Biochemist: How does a small protein grip a hydrophobic patch that has a strand edge to hydrogen-bond and an acidic residue alongside? That is the problem this DUF1488 family protein, from the Rhizobium/Agrobacterium group, poses for a 75-residue minibinder.

The target is MDNIVEIELCEPAPFLFGENGHLGVTDGTSVWIVAVTREAMIATADPPEASLKRLVRYADLYRDMAEAMLTRGEAQDGKIWIFEKDIIARRSPRRSGFDRAEARPRPPVRTSDG

The starting binder is NNEGRRKVKIKLENISQFDLWLFISNFVKANPDVGTILIEVDQGLYTEYFAVDATDEGYYAMRQVSKEEFELLLQ

Predicted complex (target, then binder):
């Protein structure tokens, strides 16, 4: 695994704007806003929840996801969006060709949680 | 719980969204007795209205509201 970019949480502290979570991250030179959808927060853990507490508790996870997304060039206009699909893909077994083409075309969404 | 904590109104002018987020973050940390912040932002060509619910731990949730809803929340 390459630790090419080191991203840290920065100001502003995690907050909600509307239904979505927001938090700042930096590599020491640039600042990005990580936006986490309501659905992404719900999918992050059991029990299903979209809340400020959830956002704060999992801020390090969202920073790590944002780091990977930055490495892949997925930031737009200083913002990195984390959607439900990004959470689900992270939680599912990661067999790129196998999972996407053949065996598991759609990961189950919140089925085990009810 | 916001019940029993203070409600304040703040008017700001010509502030970027990022600076607004920083302002609120710093305000809620400095004022743990405030549970609700109603913010009017005069940007010159338009005015924006926000309702902010703050925790006593220095975090917040905000939403943009209409002028009509803002005035109701002020009551």

Structural biologist: The structures and binding effects here are all computed, and would take experiments to confirm. The binder's first helix lays F18, W21 and L22 against the target, while its fourth strand, through Y60 and M62, pairs with the backbone of target L16 and G18. Each mutant is compared with the parent sequence, meaning the best binder so far.

Biochemist: Does A61V, in the fourth strand, help or hurt binding?

Structural biologist: It is predicted to hurt badly. The alanine rests against target L16, and with valine the binder cannot be placed reliably. There may be no room for a branched side chain.

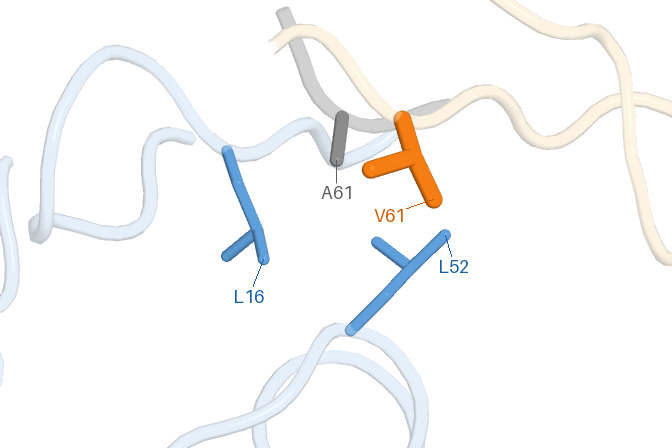
A61V beside target L16 and L52, with the old side chain gray, the new one orange and target residues blue. The close-ups each come from a single predicted structure, whose polar contacts are dashed; the text follows the consensus of the predictions, so the two can differ.

Biochemist: Imagine only W21Y, in the first helix. How would affinity compare?

Structural biologist: Predicted affinity is roughly unchanged, so the parent sequence stays. Tyrosine keeps target F15, F17 and I33 and trades H22 for P12, while binder M62 gains target F15. These changes may offset each other.

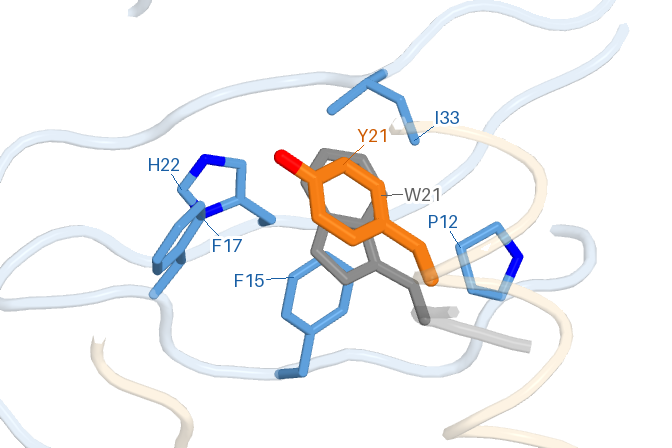
W21Y among target P12, F15, F17, H22 and I33.

Biochemist: Does M62T improve affinity?

Structural biologist: No, computed affinity drops sharply. Methionine lies against target F17 while its backbone pairs with the target strand; threonine leaves no dependable model of the complex. A short, branched side chain may fit poorly here.

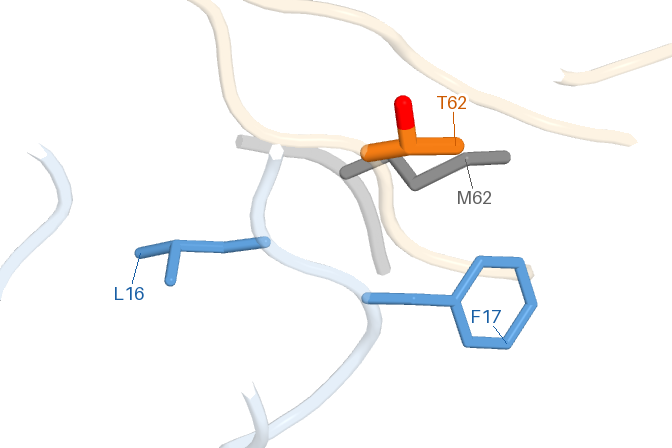
M62T beside target L16 and F17.

Biochemist: Does Q64E, farther along that strand, gain or lose affinity?

Structural biologist: It gains predicted affinity and joins the parent sequence. Either side chain only grazes target F17, so the contacts don't explain the gain.

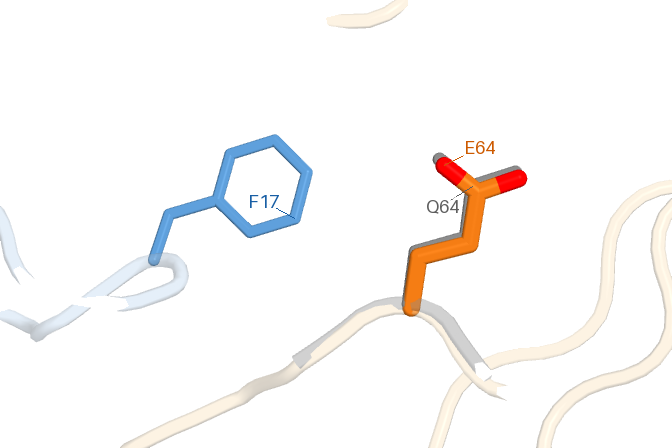
Q64E near target F17.

Biochemist: How does E64M bind compared with this parent sequence?

Structural biologist: About equally well in the prediction, so E64 stays. Methionine also just brushes target F17, which suggests that a negative charge isn't essential here.

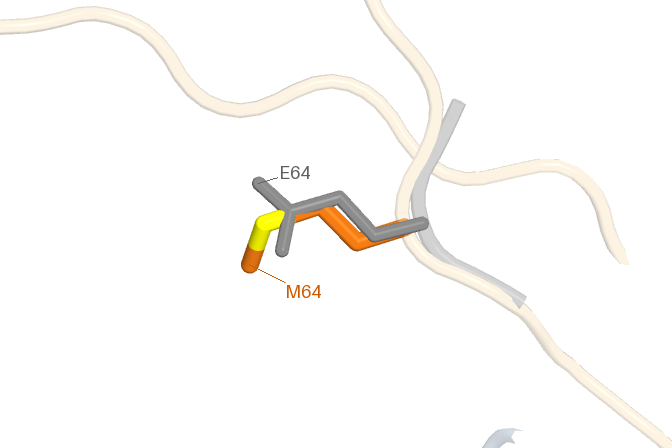
E64M, with no target residue near enough to draw.

Biochemist: Suppose W21F and G35S go in together. Is that an upgrade?

Structural biologist: No, a large predicted downgrade. Phenylalanine exchanges target H22 for P12, and binder M62 gains target F15, but binder F18 loses target P12 and binder Y59 loses target A13 and P14. Binder position 35, in a loop, makes no lasting contact either way, though that doesn't clear it of blame.

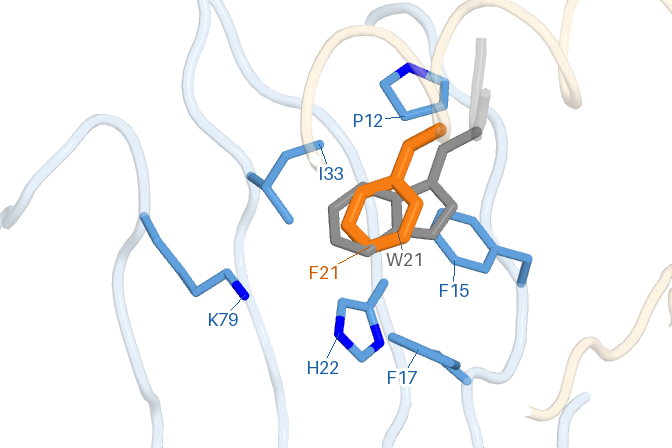
W21F among target P12, F15, F17, H22 and I33.

Biochemist: Do Q17E and F18I, both in the first helix, help or hurt?

Structural biologist: Together they hurt modelled binding greatly. Binder F18 covers target P12, V31 and I33, whereas isoleucine reaches only I33. Binder position 17 skims target F17 before and after. Lost ring packing is a plausible cause, but neither edit is isolated.

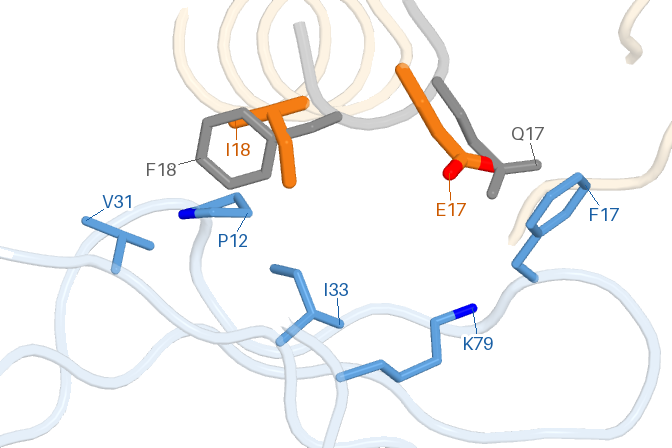
F18I and Q17E near target P12, F17, V31 and I33.

Biochemist: Does Y60F, in the fourth strand, improve affinity?

Structural biologist: Yes, predicted affinity improves, and F60 is carried forward. Both rings meet target F15, and the backbone hydrogen bond to target L16 persists. The hydroxyl may be unwelcome in these nonpolar surroundings, though the contacts show no difference.

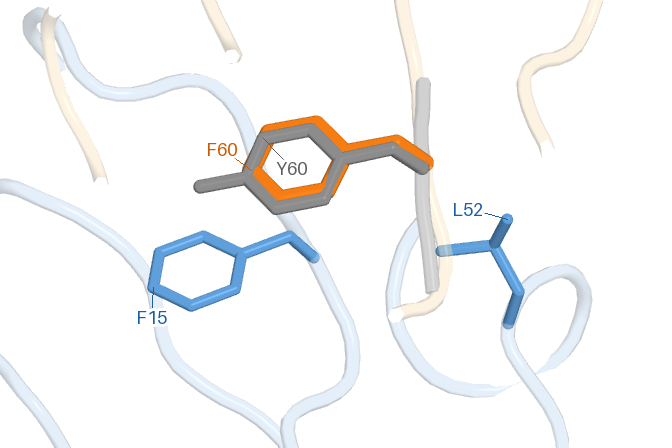
Y60F beside target F15 and L52.

Biochemist: Does the mutant with W21F and M62I gain or lose affinity?

Structural biologist: It loses affinity in the prediction. Binder F21 picks up target P12 but gives up H22 and I33, and binder Y59 loses target A13. Isoleucine preserves the strand pairing and touches target F15 as well as F17. Both mutants containing W21F fare poorly, which casts suspicion on it without isolating it.

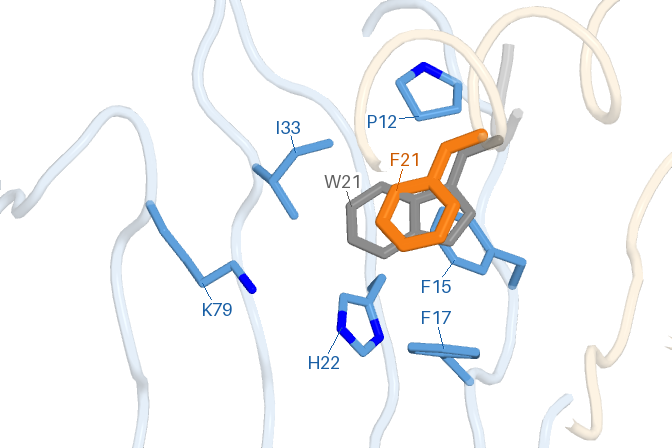
W21F with target P12, F15, F17, H22 and I33.

Biochemist: How does a mutant with Q17E and Y59D bind?

Structural biologist: Far more weakly, by prediction, with no trustworthy bound arrangement. In the binder's fourth strand, Y59 nestles against target A13, P14, L52 and V56. A small, charged aspartate probably suits that nonpolar surface badly, although Q17E may contribute.

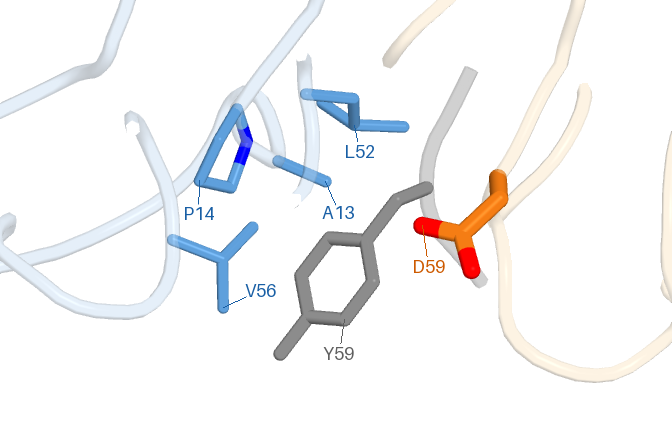
Y59D beside target A13, P14, L52 and V56.

Biochemist: Would swapping in F60W and E64S be an upgrade?

Structural biologist: No, a steep computed downgrade. Tryptophan retains the contact with target F15 and the backbone bond to L16, and serine still grazes target F17. The contacts neither explain the loss nor assign it to one edit.

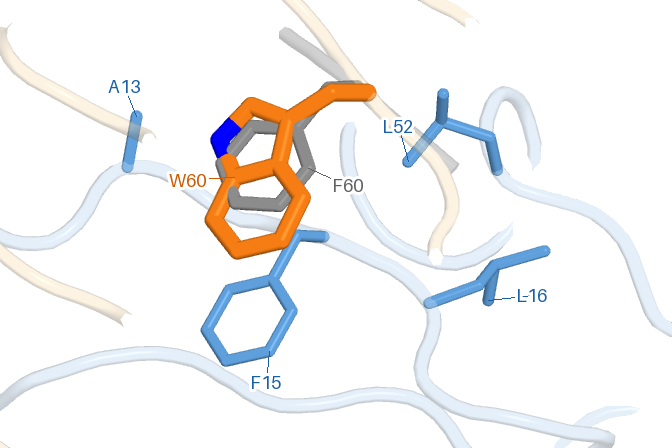
F60W near target A13, F15, L16 and L52.

Biochemist: Does S25D, in the first helix, help or hurt?

Structural biologist: It is expected to hurt severely. Serine sits against target P12 and hydrogen-bonds to the backbone of A13. Aspartate loses both contacts and brings its negative charge close to target E11, so repulsion is a likely contributor.

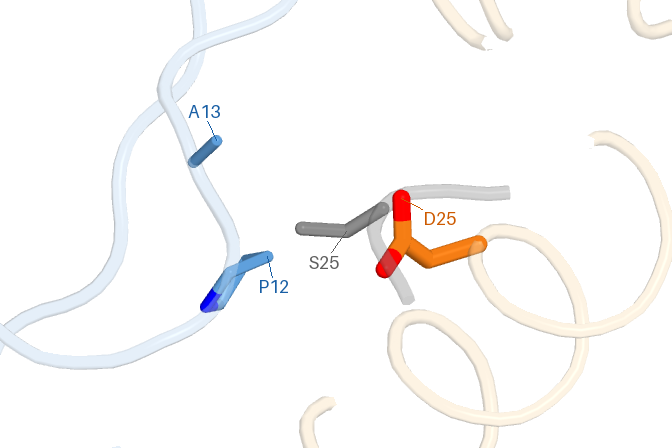
S25D beside target P12 and A13.

Biochemist: Imagine S25D together with N26R. How would affinity compare?

Structural biologist: Predicted affinity is higher than for the parent sequence, and both edits are kept. Where asparagine hardly reaches target E11, arginine forms a salt bridge. Binder D25 remains near E11, but now contacts target P12 and A13 and hydrogen-bonds to the A13 backbone. Binder K29 loses its own bridge to E11, and binder Y59 loses target P14.

Since S25D alone fares so poorly, N26R accounts for the rescue, perhaps by offsetting the neighbouring negative charges. Whether aspartate adds anything beside arginine is unknown.

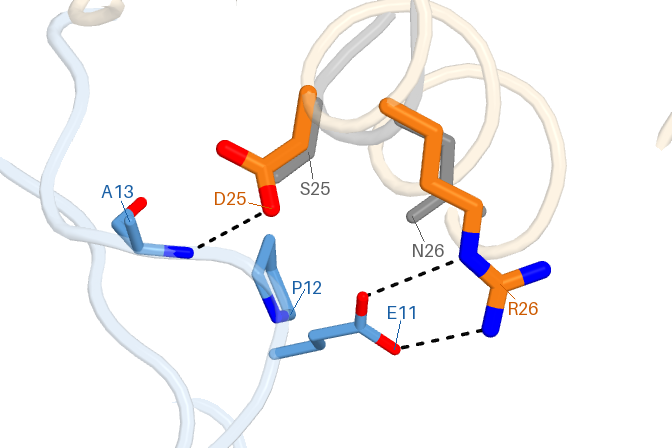
S25D and N26R beside target E11, P12 and A13.

Biochemist: Does W21M improve affinity?

Structural biologist: No, modelled affinity drops. Methionine keeps target F15 but loses F17, H22 and I33. Binder M62 gains target F15, apparently too little to replace the broad ring.

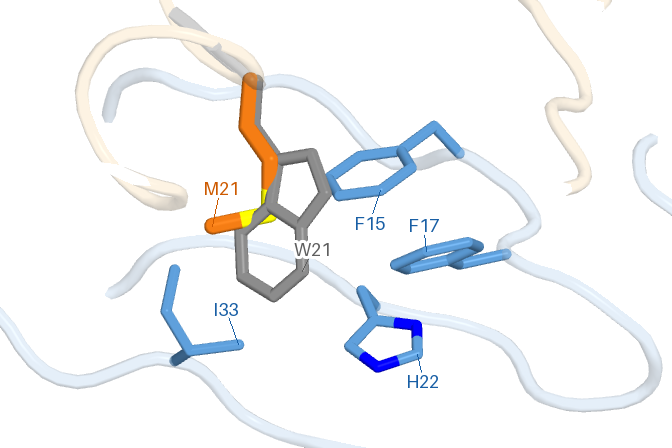
W21M among target F15, F17, H22 and I33.

Biochemist: Does R63G, in the fourth strand, gain or lose affinity?

Structural biologist: It loses a great deal of predicted affinity. Arginine only brushes target F17 and G18, yet with glycine those contacts fade, the binder shifts, and its W21 loses target F17. Glycine's flexibility may unsettle the pairing strand.

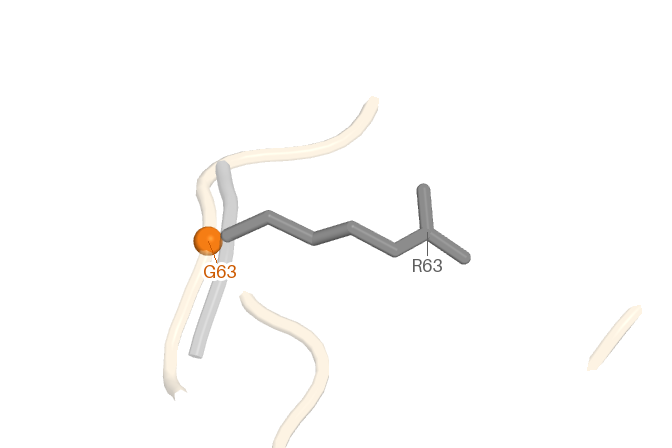
R63G, with the old binder laid onto the new pose and no target residue near enough to draw.

Biochemist: How does a mutant with Q17L and M62K bind?

Structural biologist: Much more weakly, the prediction says, and no convincing complex emerges. Binder Q17 scarcely meets target F17, while M62 lies against it. A charge beside that ring may be costly, but the edits can't be separated.

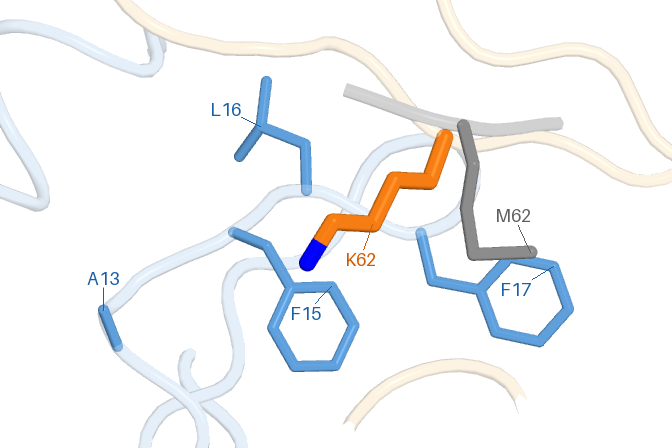
M62K laid onto the earlier design's pose, with target A13, F15, L16 and F17.

Biochemist: Which sequence comes out best overall?

Structural biologist: The one carrying S25D, N26R, Y60F and Q64E. Its predicted binding is far better than the starting binder's, and its interface is modelled with confidence.

Its sequence is NNEGRRKVKIKLENISQFDLWLFIDRFVKANPDVGTILIEVDQGLYTEYFAVDATDEGYFAMREVSKEEFELLLQ

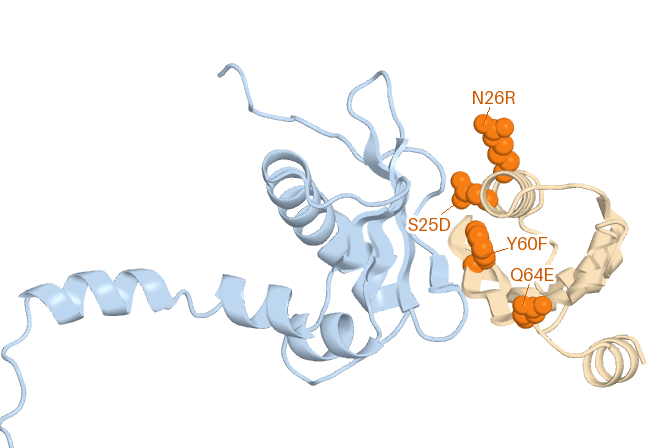
The whole final complex, with the target pale blue, the binder pale orange and side chains that differ from the start as orange spheres.

Biochemist: So what does this target want from a binder?

Structural biologist: The predictions favor a helix with broad aromatic side chains: F18 over target P12, V31 and I33, and tryptophan or tyrosine at 21 over target F15, F17 and I33. Binder L22 adds packing against target E11 and P12. An aspartate at binder 25 is favored only alongside R26, which bridges to target E11.

They also favor a strand paired with target L16 and G18. That strand carries Y59 against the target's helical L52 and V56, phenylalanine at 60, a small alanine at 61, and methionine at 62, which joins binder F50 against target F17. Glutamate and methionine serve similarly at 64.

On the binder, they disfavor methionine at 21, an uncompensated acid at 25, valine at 61, threonine at 62 and glycine at 63. Shrinking F18 or putting a charge at 59 or 62 also looks risky, though that evidence comes only from paired edits.